# An antibody Fv against molybdopterin adenylyltransferase

The target was molybdopterin adenylyltransferase from Actinomycetes, an enzyme of molybdenum cofactor biosynthesis.

Target sequence, possibly a single domain: MSYDLTGTGARIIVVNDRVISGERSDKAGPAARARIEEAGLSPVDLAVVAEDAGQVRTALAAALETPARLVLVLGGTGFNRRDRVPEEVRAVIEVELPGIAEQIRAHGLENTPLSSLSREVVGVTSRDAHGALVVASPGSRGGASDTLDVVVPLLPHVLAQLDEE

Starting Fv: VH: EVQLVESGGGLVQPGGSLRLSCAASGFTYNIKKMNWVRQAPGKGLEWVSYISKGGSFIYYADSVKGRFTISRDNAKNSLYLQMNSLRAEDTAVYYCARIDSTGDDEEIWDHWGQGTLVTVSS VL: DIQLTQSPSSLSASVGDRVTITCQASQDIYSFLNWYQQKPGKAPKLLIYDATSLQTGVPSRFSGSGSGTDFTFTISSLQPEDIATYYCQQNLTSSPYTFGGGTKVEIK

Here is the predicted structure of the unmutated complex.
Amino acid sequence: MSYDLTGTGARIIVVNDRVISGERSDKAGPAARARIEEAGLSPVDLAVVAEDAGQVRTALAAALETPARLVLVLGGTGFNRRDRVPEEVRAVIEVELPGIAEQIRAHGLENTPLSSLSREVVGVTSRDAHGALVVASPGSRGGASDTLDVVVPLLPHVLAQLDEE
Amino acid sequence: EVQLVESGGGLVQPGGSLRLSCAASGFTYNIKKMNWVRQAPGKGLEWVSYISKGGSFIYYADSVKGRFTISRDNAKNSLYLQMNSLRAEDTAVYYCARIDSTGDDEEIWDHWGQGTLVTVSS
Amino acid sequence: DIQLTQSPSSLSASVGDRVTITCQASQDIYSFLNWYQQKPGKAPKLLIYDATSLQTGVPSRFSGSGSGTDFTFTISSLQPEDIATYYCQQNLTSSPYTFGGGTKVEIK
């Protein structure tokens, strides 16, 4: 018995100063939206914020006020002063799923040893049908692709478990 | 030197089956996403199927869903296309193509094989 | 599905002419567009990726421009070896990836 993703909403939060300033166009957000839509999810909304803990927190709060069951945060997963996404994601999740984060890093290692430096976080916001899966992911197109390669096949199982009485 | 070599094409009757292979060499195969693309005689290019690096994501064109199966064997550096219930409109040259994502923000279809001809005719 | 409409379907030009081919997407594909050259009996060869970036080893007379829905491929000075069919291809979506219908370029 499989969970049907049709009509399940998602939110993408792109965390990137250079996109905000116009120095760079966002490639990761549009590509991630296309992949999530191809998996059957809709609506899929995208927001772009600066590499700032307050803006990330506000964007996460806004996403969690929607019916979205998948919240994907792209970027801010390094370890410099401005890389605060893992901390902000941990603040909104009730149950962390570290095995999924490890699968994402392992999948990224196929492309680059630098995957080991990324601080992905994955968890659910509650233990019931109101819960959403929140994923902190590397912010590049390839990083987002690696994340979704892992997360999308697992998402039906995550939501089925949350929806159990 | 990067090489992709298709094989397994030939003449087959409608309703028949063929299995195409694409042998890869000169690069680290298991980190490349792969495609099959076909071109009917005198016509344009049509994407057929895609497979991710580890094989966990697979997509098909609507025209081939349920009849074609893409697979890969990373230990043998090989890509496959099992074609069942073949129809006259499947007649084409079939190419394998790799996607290079070394740049991480671009997916570049930088190498294509030379193709193998499939003819479906009574 | 994202439809790509190439124009013209064929053209003839003289050596040294500037040649322009357009590709229009049915929806915003940002910069996720590639251009290929295919000579008769040969596999397609990548010329331009990400709408504007020249692939390694490709002569500088080839260029690409545009974003969103309207894209242009240009040969600044047509050479005899440029006789081929040219295709645009979007790679924003993978189910399906789509190609334009092609533009056959010939020498007068």

The site was mostly helical and rich in charge, covering K27 to E38, H107 to T112 and S140 to P153. Binder residues below carry HC (heavy chain) or LC (light chain), and unprefixed residues belong to the target. Numbering runs sequentially along each chain. All structures and binding outcomes were computed, not measured.

## 1. HC Y59→D and HC E107→L

This mutant scored far below the starting design. It had no reliable pose, so its contacts were unknown. HC Y59 in CDR-H2 had only grazed R35 and E38, whereas HC E107 in CDR-H3 had packed against R141 and formed a salt bridge with it. Leucine cannot pair with that charge, a plausible but unisolated cause.

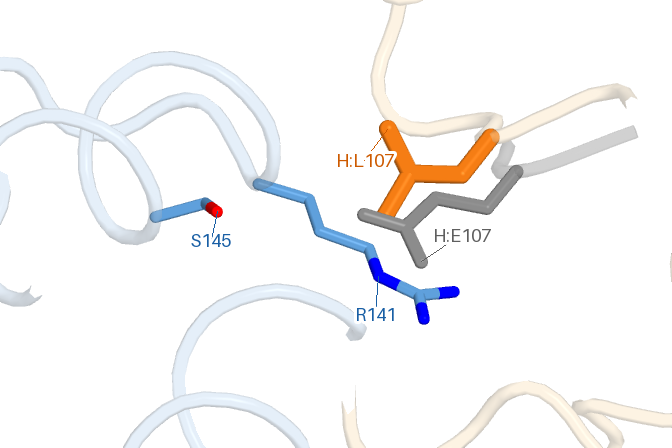
HC E107→L beside R141 and S145, with the old side chain gray, the new one orange and target residues blue. The close-ups each come from a single predicted structure, whose polar contacts are dashed; some don't hold up in repeat predictions, and the text doesn't count them.

## 2. HC D105→Y and HC E107→L

The predicted effect was strongly negative, and no pose could be trusted. HC D105 had made a salt bridge with R24 and a hydrogen bond to the R141 backbone. Together the edits took two acids from CDR-H3, probably leaving it ill matched to these arginines.

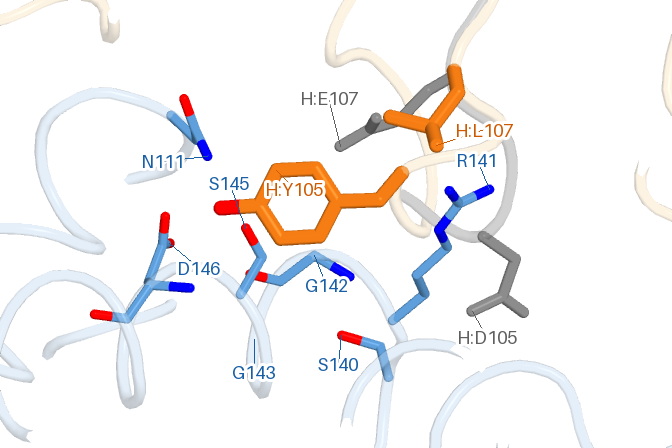
HC D105→Y and HC E107→L, laid onto the earlier pose, near S140, R141 and G142.

## 3. HC F57→V and LC D50→K

The mutant was a much poorer predicted binder than the start and found no convincing placement. HC F57 in CDR-H2 had rested on R35, L148, D149 and V152, and valine offers less surface. LC D50 in CDR-L2 had paired with K27, which a lysine would be expected to repel. Either edit could have been responsible.

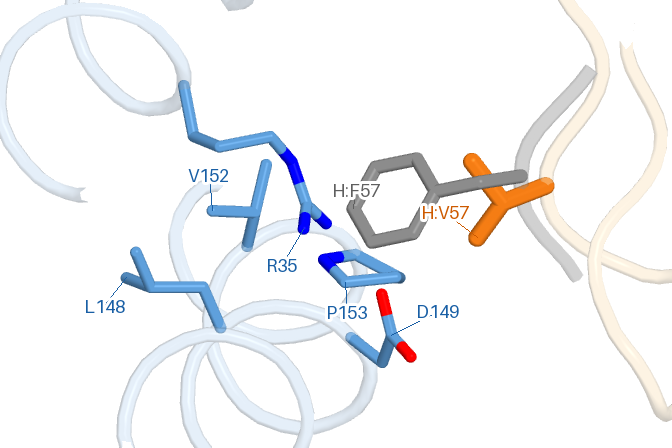
HC F57→V, laid onto the earlier pose, with R35, L148, D149, V152 and P153.

## 4. HC K53→R and LC Y30→F

Predicted binding was essentially unchanged. HC K53 in CDR-H2 had bonded to N111 and D146, while the arginine merely packed against N111. In CDR-L1, LC F30 still lay on P30 but lacked the hydroxyl that had bonded to the target's R33. These polar contacts seemed dispensable, at least in this pairing.

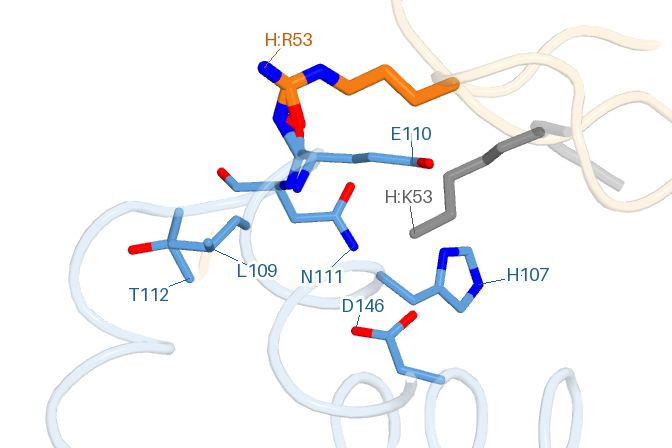
HC K53→R near H107, N111 and D146.

## 5. HC E107→R and LC L92→F

This pair was far inferior by the score and gave no dependable pose. The HC edit put a positive charge where an acid had met R141, inviting repulsion. LC L92 in CDR-L3 had fitted against P30 and A34, where a ring might be too bulky.

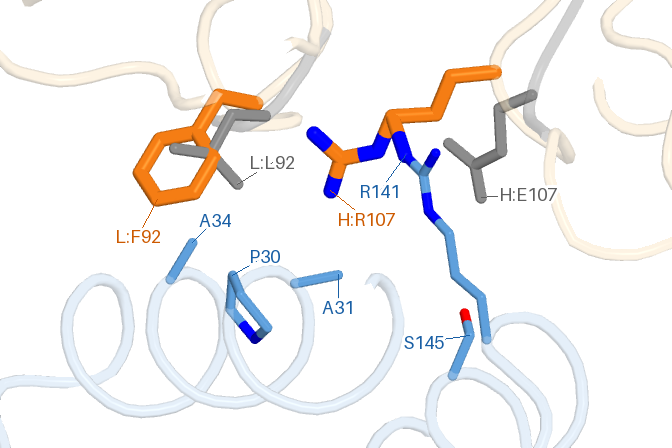
LC L92→F and HC E107→R with P30, A34 and R141.

## 6. HC D104→N and LC S94→Y

The mutant scored about level with the start. HC N104 in CDR-H3 traded a hydrogen bond to S140 for packing and kept the backbone bond to G142, which needs no charge. LC Y94 in CDR-L3 gave up the serine's bonds to E38 but bonded to R35 and D149. Gains and losses may have cancelled.

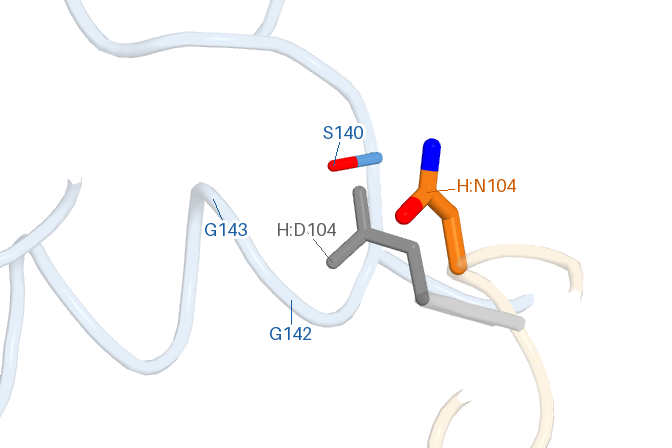
HC D104→N beside S140, G142 and G143.

## 7. HC K33→R and HC S101→Y

This mutant was predicted to bind more tightly and became the best design so far, carrying both edits forward. HC K33 in CDR-H1 had bonded to S145 while sitting near the like charge of R35. Arginine, with its broad charged tip, kept the S145 bond and added salt bridges to D146 and D149. HC S101 in CDR-H3 had made no lasting contact, but tyrosine lay against R141 and G142. HC Y29 and HC I31 also gained contacts with N111. Both edits plausibly contributed.

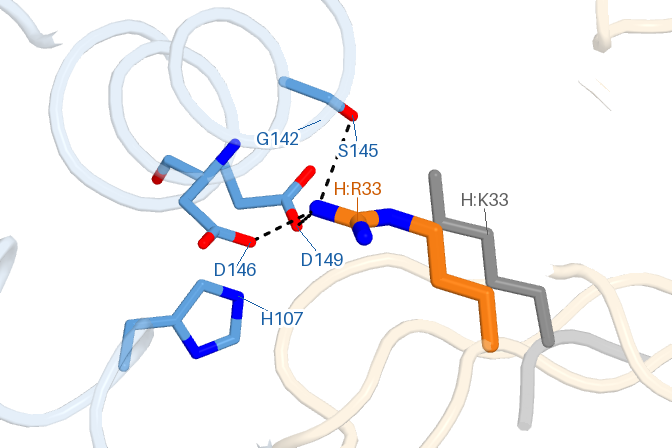
HC K33→R with S145, D146 and D149.

## 8. HC Y29→R and HC N30→S

The predicted effect was neutral against the best design so far. In CDR-H1, HC Y29 had packed along L109, N111, T112 and P113, and HC N30 had brushed E110 and N111. Neither replacement held a contact. New hydrogen bonds from HC Y59 to D149 and LC S31 to K27 may have compensated.

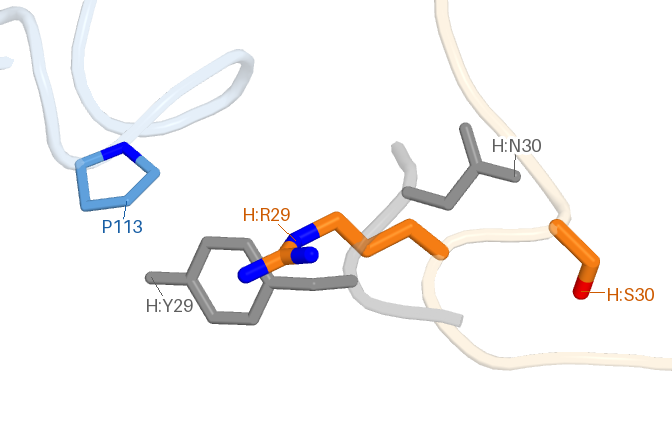
HC Y29→R and HC N30→S near P113, with the old binder laid onto the new pose.

## 9. HC I31→S and LC F32→D

The mutant scored below the best design so far. HC I31 in CDR-H1 had packed on E110 and made a backbone bond to N111, which serine scarcely reached. LC F32 in CDR-L1 had covered K27 and P30, while aspartate formed salt bridges with K27 and R141. HC R33 lost its bridge to D149. The new charge pairs apparently did not repay these losses, perhaps because water competes for exposed charges.

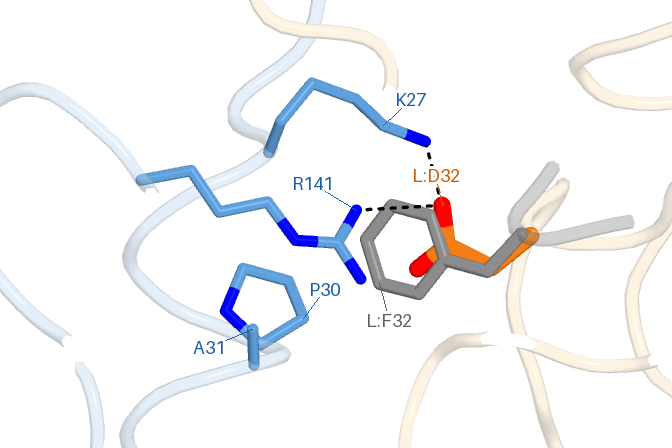
LC F32→D among K27, P30, A31 and R141.

## 10. HC F57→Y and HC D104→E

Predicted binding hardly moved. HC Y57 gained a hydrogen bond to the D149 backbone but stopped packing on L148 and V152. HC D104 by now made a backbone bond to R24; the longer glutamate kept it and added salt bridges to R18 and R24. CDR-H1 lost contacts with N111 and P113, possibly offsetting these additions.

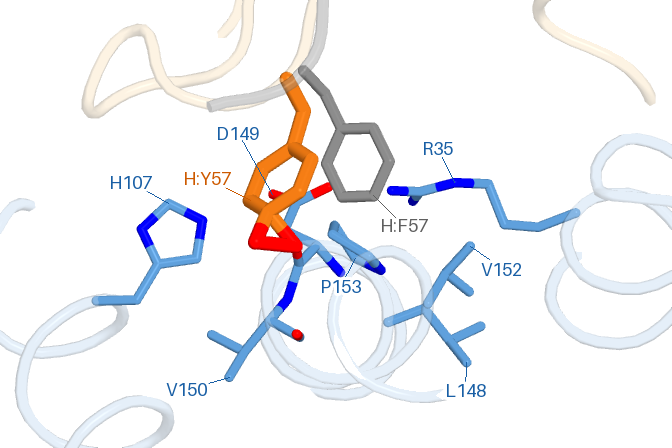
HC F57→Y near L148, D149, V152 and P153.

## 11. HC I31→Y and LC D50→W

This was a poorer predicted binder than the best design so far. HC Y31 packed on E110 and N111 but lost the backbone bond to N111. LC W50 leaned on K27 without the aspartate's salt bridge, and HC R33 again lost D149. Aromatic bulk seemed a poor exchange for these polar contacts.

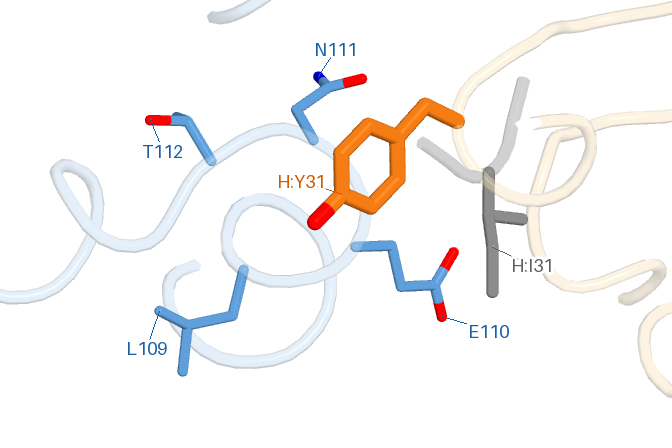
HC I31→Y beside E110 and N111.

## 12. HC E106→S and LC T93→Y

The predicted effect was positive, and both edits joined the best design so far. LC T93 in CDR-L3 had hardly reached A34 and E38; the longer tyrosine packed against both and hydrogen-bonded to E37. HC S106 in CDR-H3 replaced a salt bridge to K27 with a hydrogen bond, while HC D104 took up a bridge to that lysine. The added helix coverage was a likely source of the gain, though it was not tested alone.

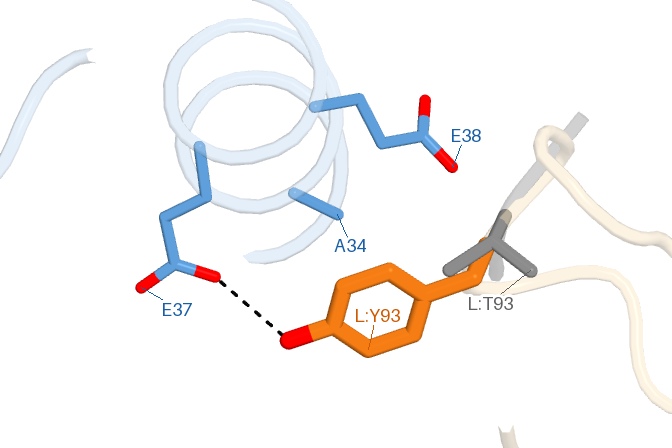
LC T93→Y with A34, E37 and E38.

## 13. HC G103→Q and HC D104→W

The mutant was predicted to bind more weakly than the best design so far. HC G103 had skimmed R24, and glutamine found no stable partner. HC W104 packed on R24 but gave up both the salt bridge and the backbone bond to K27, and HC S106 lost K27 too. Added bulk or the loss of a flexible glycine may have reshaped CDR-H3.

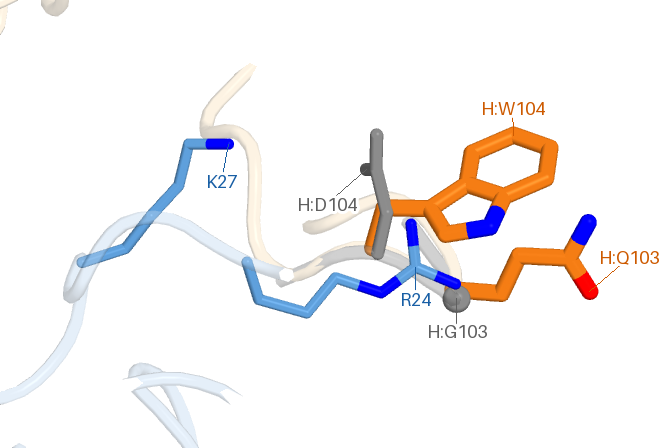
HC D104→W and HC G103→Q near R24 and K27.

## 14. HC F57→I and LC N91→L

This mutant was superior by the score, and both edits were kept. HC I57 retained V152 and P153 but released R35, L148 and D149. LC L91 in CDR-L3 lost the asparagine's hydrogen bonds to R141. Elsewhere, HC Y101 gained a bond to S145 and LC F32 reached A31, while HC R33 lost its S145 bond and HC D104 its K27 bridge. The contacts did not clearly explain the improvement.

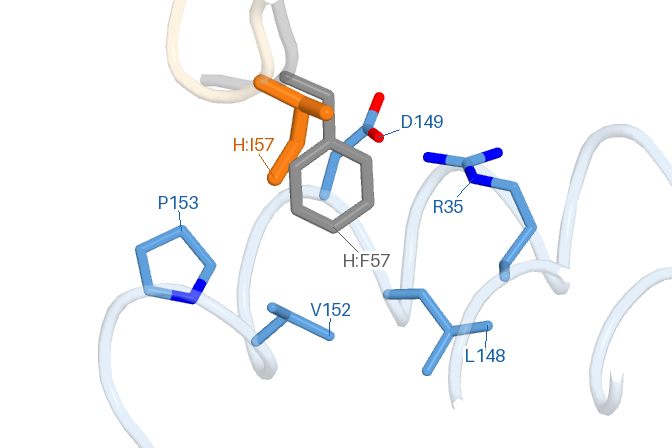
HC F57→I with R35, L148, D149, V152 and P153.

## The resulting design

Mutant 14 was the best overall, scoring far above the start with a confidently modelled interface. It carried HC K33→R, HC F57→I, HC S101→Y, HC E106→S, LC N91→L and LC T93→Y.

Final Fv: VH: EVQLVESGGGLVQPGGSLRLSCAASGFTYNIKRMNWVRQAPGKGLEWVSYISKGGSIIYYADSVKGRFTISRDNAKNSLYLQMNSLRAEDTAVYYCARIDYTGDDSEIWDHWGQGTLVTVSS VL: DIQLTQSPSSLSASVGDRVTITCQASQDIYSFLNWYQQKPGKAPKLLIYDATSLQTGVPSRFSGSGSGTDFTFTISSLQPEDIATYYCQQLLYSSPYTFGGGTKVEIK

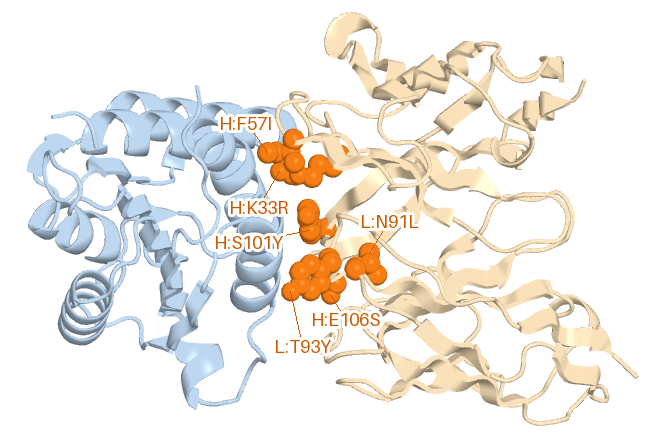
The whole final complex, with the target pale blue, the binder pale orange and side chains that differ from the start as orange spheres.

## What the predictions favored

Because edits came in pairs, each preference is an inference. The predictions favored matched charges: an acid at HC 107 for R141, aspartate at LC 50 for K27, and arginine at HC 33 for D146 and D149. Around these, they favored tyrosine at HC 101 over R141 and G142, and at LC 93 along A34, E37 and E38. Nonpolar packing came from HC I31 on E110, LC F32 on K27 and P30, and LC L92 on P30 and A34. HC 57, facing V152 and P153, accepted isoleucine, phenylalanine or tyrosine.

The predictions disfavored every mutant that replaced HC E107, LC D50 or HC I31, as well as bulky residues at HC 103 and 104 together. Like charges facing K27 or R141 looked especially risky. Extra salt bridges were no guarantee of tighter predicted binding, particularly when they came at the cost of packing.